An exposed patch of aromatic and aliphatic side chains, bordered by charged ones, poses a double problem: a binder has to cover the greasy surface closely while leaving nearby polar groups with either water or a partner. Here the patch belongs to PhoB, an OmpR-family phosphate regulon response regulator from Chitinophaga, and the binder is a nanobody. All structures and binding effects described are model predictions, and experiments might show something different.

Target sequence: MEKTILIIERNTETVFFYRKLLPEHGYAIEHVSSDSQLLKYDFHIPDLFIINSRFLTLNECEICQHLKNGPLTKDVPVIIISGTRNMDVMAKQCGATALVEKPFTSANLLAVIKRCLGETGGQL

Starting nanobody: QLQLVESGGGLVQAGGSMRLSCAASGTTFILGVGWHRQAPGKQRELVAKILDRTITYDDSVKGRFTISRDNTKNTVYLQMNSLKVEDTAVYYCAAIDLRNFFSPYWGQGTQVTVSS

Modelled complex:
């Protein structure tokens, strides 16, 4: 069954990147770019969240905590993409499953995605 | 790896025209291409870019510059019309693919000098 990844990001060029990359690697993609949509849980529940940037009213940690407070979303793994060094401790304190630092390669991102979904290369 | 080679720069009088070319080699798929410029003592700034099918221009060049791409030659062009002295800069080609979307490949640059 195809895994779905939900991208939390407002920047259209960044969303375009995910919409090109992830389907080529067998993932379905959805995205949320609205604080209201996020706060109301107005999205389909994915197999993985990627928090790529803060929103106007919520930083990355607050977004992650919001997802971990939702009864349908709390057990879904979360990746935080960070431009700030030494955010590892704070990402784990927010309940994130993993952190990916900017700038990143597509290979590094895909490896982290596979680990969070319990997938390994060459195992089936 | 992706390699970019700019050409077409040189000296031109104000009001004139010039076309820059950027030939890309080493990959079969480029998602985005663009031109940046750096005037002496200034930061490198975006001039024009194509990402997929979306074209963006800096306000200072709108109506005067046109970016285009030749799908058959793996080449991007910058047509510069109505050139001004303030357009004098080193012009750099930039390109991205999925591997390096957030870390563009850069050419070595070509000098454009606009004389009054």
């Amino acid at each position: 069954m195809e895994k779905t990844i939900l991208i939390i990001e407002r920047n259209t060029e960044t969303v375009f990147f995910y919409r090109k990359l992830l389907p080529e690697h067998g993932y379905a993609i959805e995205h949320v770019s609205s604080d209201s949509q996020l706060l109301k849980y107005d999205f389909h529940i994915p197999d993985l969240f990627i928090i790529n940037s803060r929103f106007l009213t919520l930083n990355e940690c607050e977004i992650c905590q919001h997802l971990k407070n939702g009864p349908l979303t709390k057990d879904v793994p979360v990746i935080i993409i960070s431009g700030t060094r030494n955010m590892d401790v704070m990402a784990k304190q927010c309940g994130a499953t993993a952190l990916v630092e900017k700038p990143f390669t597509s290979a590094n991102l895909l490896a982290v995605i596979k680990r969070c979904l319990g997938e390994t290369g060459g195992q089936l | 790896q992706l390699q970019l080679v700019e050409s077409g720069g040189g000296l031109v009088q104000a009001g004139g025209s010039m076309r820059l070319s950027c030939a890309a080699s080493g990959t079969t798929f480029i998602l985005g291409v663009g031109w940046h410029r750096q005037a002496p003592g200034k930061q490198r700034e975006l001039v024009a870019k194509i990402l997929d099918r979306t074209i963006t221009y800096d306000d200072s060049v709108k109506g005067r510059f046109t970016i285009s791409r030749d799908n058959t030659k793996n080449t991007v062009y910058l047509q510069m019309n109505s050139l001004k002295v303030e357009d004098t800069a080193v012009y750099y080609c930039a390109a991205i693919d999925l591997r390096n979307f957030f870390s563009p490949y850069w050419g070595q640059g070509t000098q454009v000098t606009v004389s009054s």

Residues are numbered sequentially along each chain, without an antibody numbering scheme. Each trial modifies the current lead, initially the starting nanobody, and substitutions carry forward only where stated.

## Trial 1: Leu31 to Phe

Binder Leu31, in CDR1, rests against target Phe16. Where it becomes Phe, predicted affinity falls sharply. The variant has no reliable placement on the target, possibly because the ring is too bulky here.

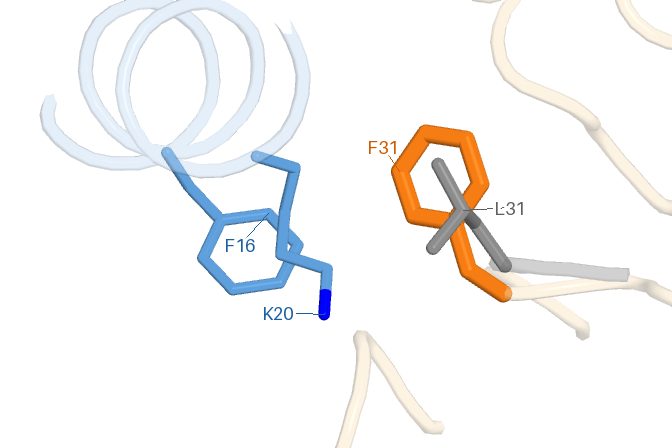
Binder Leu31 to Phe, with the old side chain in gray, the new one in orange, and target Phe16 and Lys20 in blue. Only one of the repeated predictions is pictured each time, with dashes for its possible hydrogen bonds; some don't hold up in repeat predictions, and the text doesn't count them.

## Trial 2: Leu98 to Tyr

Binder Leu98, in CDR3, lies against target Phe17, Lys20 and Leu21, and its backbone hydrogen-bonds to target Ser106. The computed result for Tyr is much weaker binding. No dependable complex emerges, which suggests that a long, polar-tipped ring fits this hydrophobic spot poorly.

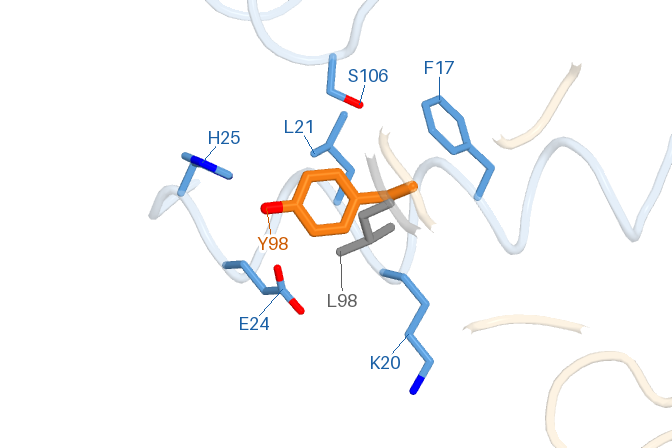
Binder Leu98 to Tyr, with target Phe17, Lys20, Leu21 and Ser106.

## Trial 3: Leu98 to Phe

Phe puts a ring without a hydroxyl where binder Leu98 meets target Phe17, Lys20 and Leu21. This variant should bind far less avidly than the current lead. Its position on the target is uncertain too, so ring size or shape is a likelier obstacle than the hydroxyl.

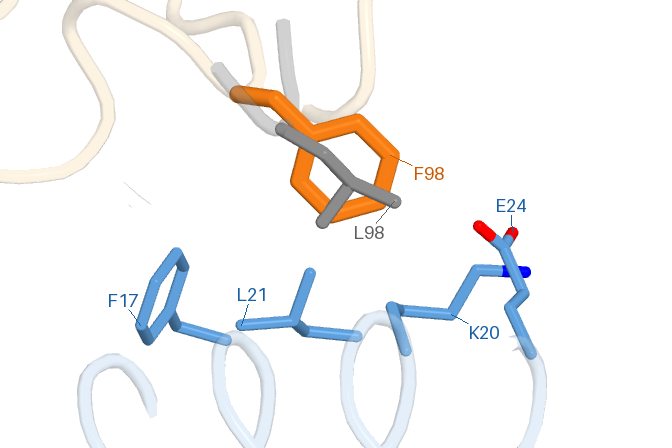
Binder Leu98 to Phe, with target Phe17, Lys20, Leu21 and Glu24.

## Trial 4: Leu98 to Tyr and Ser103 to Met

Tyr again replaces binder Leu98 beside target Phe17, Lys20 and Leu21, while Met replaces CDR3 Ser103, which grazes target Pro103. With both substitutions, modelled affinity drops steeply. No clear binding arrangement appears. Met does not rescue Tyr98, and its own effect cannot be separated out.

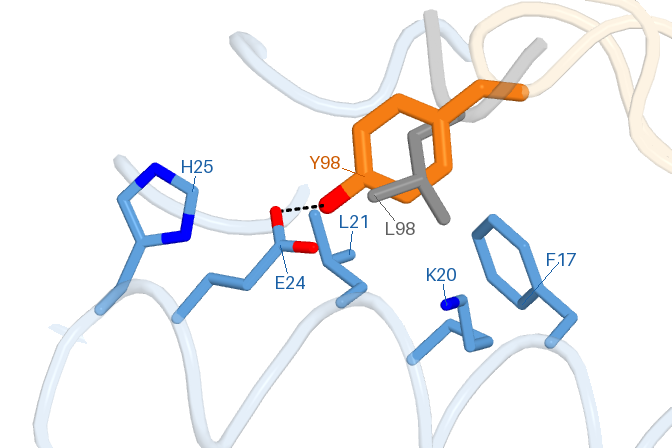
Binder Leu98 to Tyr, with target Phe17, Lys20, Leu21, Glu24 and His25.

## Trial 5: Arg99 to Glu

Binder Arg99, in CDR3, only brushes target Thr105 and Ser106. Tighter binding is computed for Glu, which joins the current lead. Glu99 makes a backbone-to-backbone hydrogen bond with target Ser106 and also bonds to the backbone of target Ala107. These residues begin a helix, where free backbone NH groups probably suit a carboxylate better than a positive side chain.

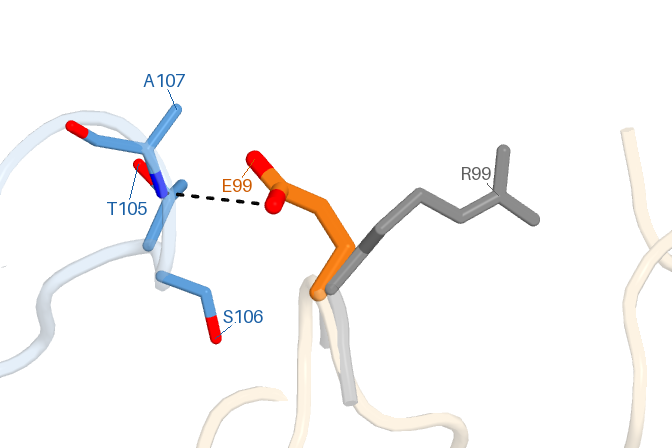
Binder Arg99 to Glu, with target Thr105, Ser106 and Ala107.

## Trial 6: Asp52 to Leu

Binder Asp52, in CDR2, leans on target Phe16. With Leu there, the nanobody is expected to bind less avidly than the current lead. Leu touches the same ring, so a greasier side chain seems insufficient, and the contacts do not explain the loss.

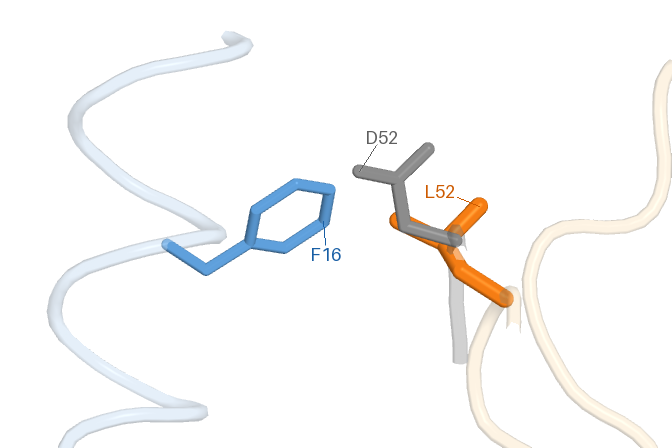
Binder Asp52 to Leu, with target Phe16.

## Trial 7: Leu98 to Thr

Thr is smaller and more polar than binder Leu98, which contacts target Phe17, Lys20 and Leu21. Where this substitution is made, predicted affinity plunges. The complex is poorly defined. Taken with the aromatic variants, this suggests that the site needs both leucine's shape and its hydrophobicity.

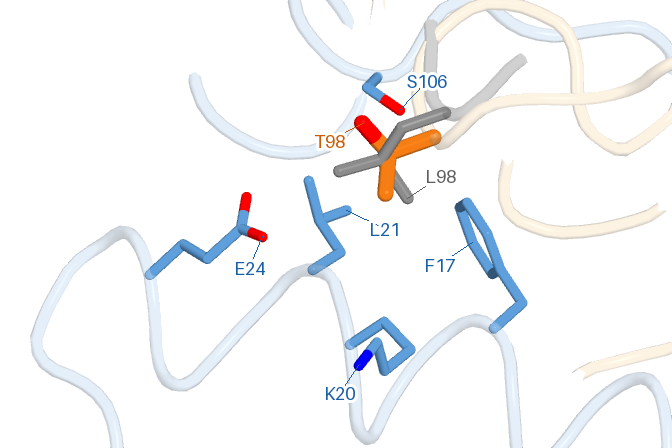
Binder Leu98 to Thr, with target Phe17, Lys20, Leu21 and Ser106.

## Trial 8: Leu51 to Ser and Phe101 to Trp

Binder Leu51 in CDR2 and Phe101 in CDR3 both touch target Glu13 and Phe16, and Phe101 also meets target Phe17. Much weaker binding is computed for Ser51 with Trp101. The nanobody finds no convincing position. Lost packing at 51, crowding at 101, or both could be responsible.

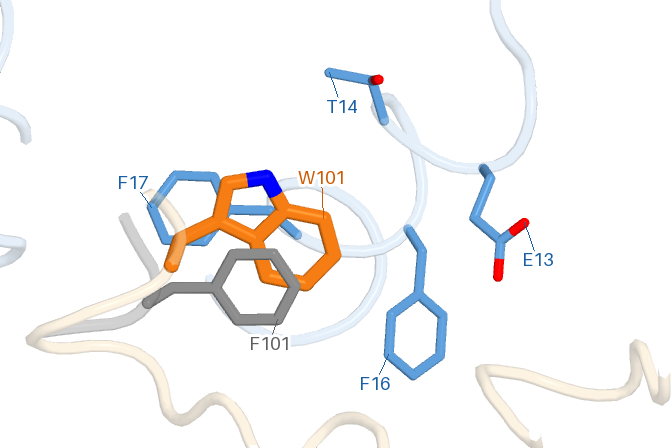
Binder Phe101 to Trp, with target Glu13, Thr14, Phe16 and Phe17.

## Trial 9: Asn100 to Leu

Binder Asn100, in CDR3, makes only glancing contact with target Thr105. The Leu variant is predicted to bind far less avidly than the current lead. It cannot be placed reliably, and so light an original contact does not explain the loss. Asn may help shape the loop, since it tolerates backbone angles that Leu disfavors.

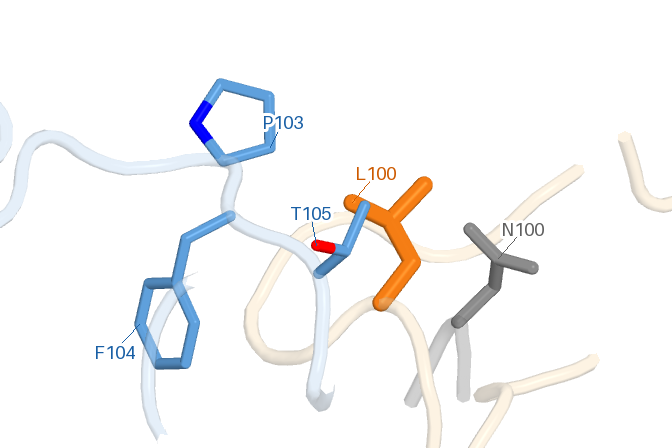
Binder Asn100 to Leu, with target Pro103, Phe104 and Thr105.

## Trial 10: Phe29 to Asp

Binder Phe29, in CDR1, has no persistent contact with the target. Where it becomes Asp, modelled affinity climbs, and the substitution is kept alongside Glu99. Asp29 makes no lasting contact either, so the gain is unexplained, though an effect on loop shape or overall charge is possible.

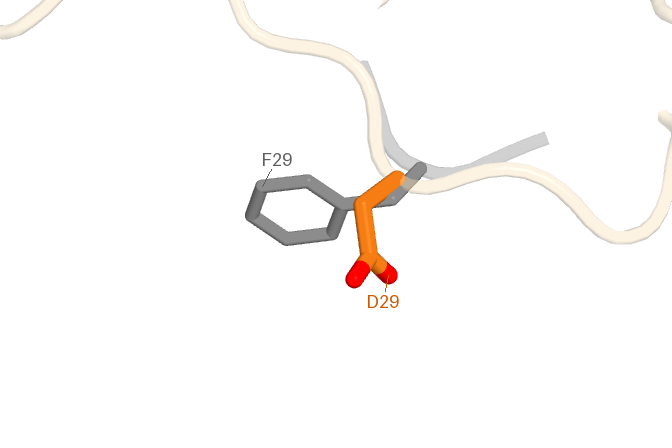
Binder Phe29 to Asp, with no target residue close enough to be drawn.

## Trial 11: Asp52 to Glu

Glu keeps the charge of binder Asp52, beside target Phe16, and adds a methylene group. The computed result is weaker binding. Contact with Phe16 persists. Since Leu also loses ground, the short side chain of Asp may matter more than charge alone.

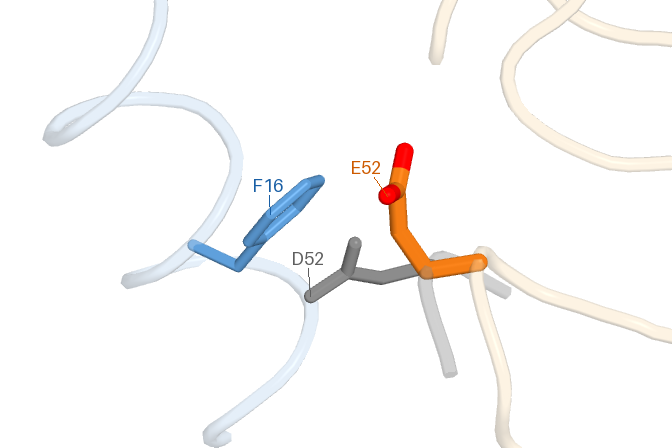
Binder Asp52 to Glu, with target Phe16.

## Trial 12: Glu99 to Asp

In the current lead, binder Glu99 hydrogen-bonds to target Thr105 and the backbone of Ser106 and Ala107. With Asp, the nanobody is expected to bind less avidly. Asp99 loses those bonds and merely skims target residues Phe104 to Ala107, probably because its carboxylate cannot reach as far.

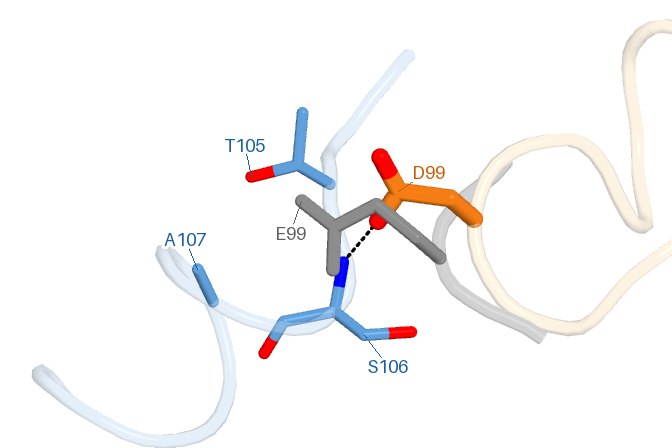
Binder Glu99 to Asp, with target Thr105, Ser106 and Ala107.

## Trial 13: Asp52 to Trp and Leu98 to Tyr

Trp replaces binder Asp52, near target Phe16, and Tyr replaces binder Leu98, against target Phe17, Lys20 and Leu21. Where both are made, predicted affinity falls a long way.

Trp52 spreads over target Glu13, Phe16, Phe17 and Lys20 and hydrogen-bonds to the Glu13 backbone. Tyr98 keeps target Leu21 and the Ser106 bond but trades Phe17 and Lys20 for His25 and Glu24, hydrogen-bonding to the latter. Binder Leu31 and Phe101 lose target Lys20 and Phe16 respectively, while binder Phe101, Phe102 and Ser103 gain packing against target Thr14, Tyr18 and Pro103. The new contacts may simply fail to make up for losing Leu98, although Trp52 is never tested alone.

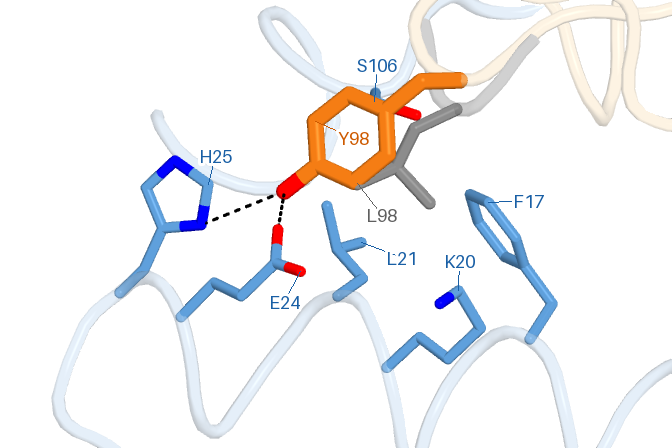
Binder Leu98 to Tyr, with target Phe17, Lys20, Leu21, Glu24, His25 and Ser106.

## Trial 14: Leu51 to Phe and Ser103 to Ala

Binder Leu51 sits against target Glu13 and Phe16, and binder Ser103 just reaches target Pro103. Tighter binding is computed for Phe51 with Ala103, and both enter the current lead.

Phe51 keeps the same partners, and Ala103 settles against the proline. Binder Phe101 exchanges target Phe16 for Thr14, while binder Phe102 gains target Tyr18 and Lys102. An aromatic partner may suit target Phe16, and a methyl group may suit the proline ring, but neither substitution can be credited separately.

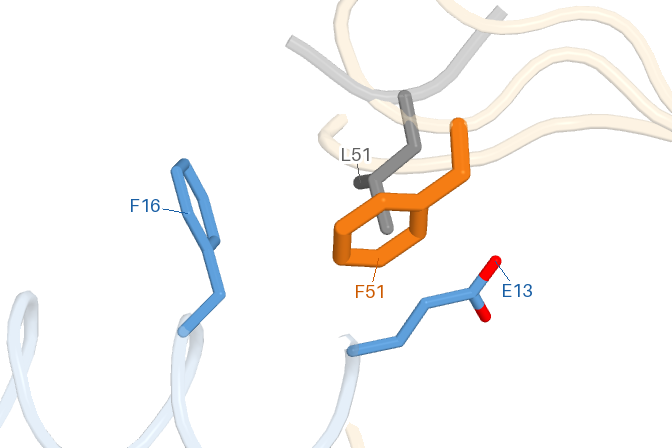
Binder Leu51 to Phe, with target Glu13 and Phe16.

## Trial 15: Phe102 to Glu

Binder Phe102, in CDR3, nestles among target Phe17, Tyr18, Lys102 and Phe104. The Glu variant is predicted to bind far less avidly than the current lead. Glu102 touches target Lys102, Pro103 and Phe104 but loses Phe17 and Tyr18. A carboxylate is costly to remove from water and is probably a poor replacement for a ring in this aromatic cluster.

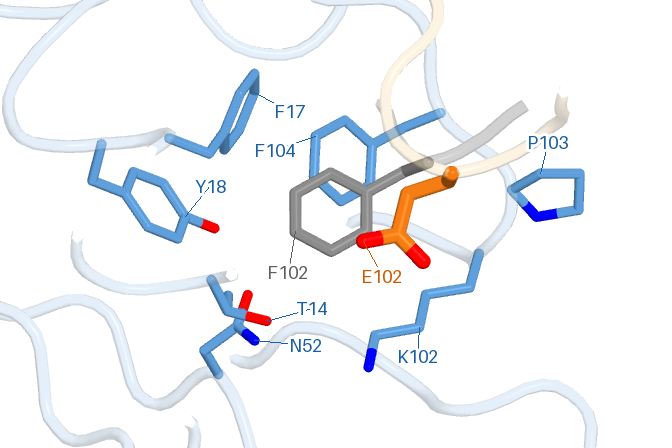
Binder Phe102 to Glu, with target Phe17, Tyr18, Lys102, Pro103 and Phe104.

## Trial 16: Phe101 to Ile

Binder Phe101 now lies against target Thr14 and Phe17. Where it becomes Ile, computed affinity drops sharply. No trustworthy arrangement of the complex results. Ile is also hydrophobic, so the reach or flat face of Phe is likely what matters.

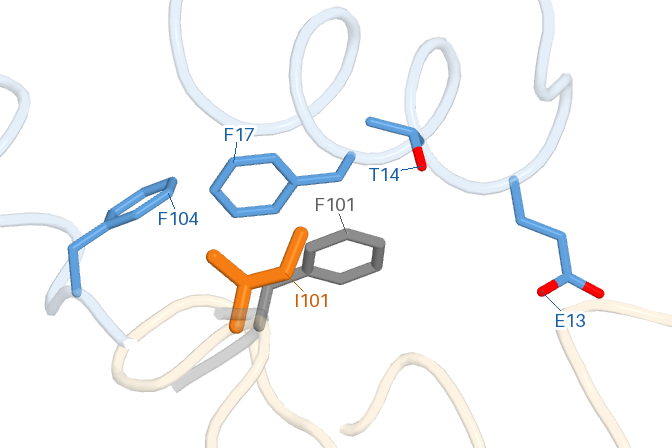
Binder Phe101 to Ile, with target Glu13, Thr14, Phe17 and Phe104.

## What the target wants

The best design of the series carries Phe29 to Asp, Leu51 to Phe, Arg99 to Glu and Ser103 to Ala. It is predicted to bind far better than the starting nanobody, with a well-defined modelled interface.

Its sequence: QLQLVESGGGLVQAGGSMRLSCAASGTTDILGVGWHRQAPGKQRELVAKIFDRTITYDDSVKGRFTISRDNTKNTVYLQMNSLKVEDTAVYYCAAIDLENFFAPYWGQGTQVTVSS

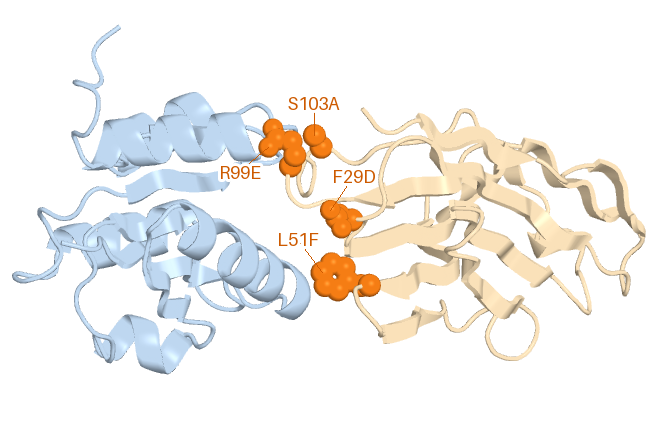
The whole complex, with the target in pale blue, the binder in pale orange, and side chains that differ from the start as orange spheres.

The predictions favor a CDR3 with closely fitted hydrophobic side chains around target Phe17: Leu at 98 and Phe at 101 and 102. Beside these, they favor Glu at 99, long enough to hydrogen-bond at the start of the target helix around Ser106 and Ala107. Binder Phe51 against target Phe16 and binder Ala103 against target Pro103 are favored as a pair. Binder Leu31 ends up against target Lys20, and binder Lys49, never varied, keeps a salt bridge to target Glu13. Asp29, Asp52 and Asn100 are preferred in the binder over the alternatives tried, for reasons the contacts leave open.

The predictions argue against aromatic rings or Thr at binder position 98, Phe at 31, Leu at 100, Ile at 101, Glu at 102, and Arg or the shorter Asp at 99. On this surface they reward shape and reach more than added bulk or hydrophobicity.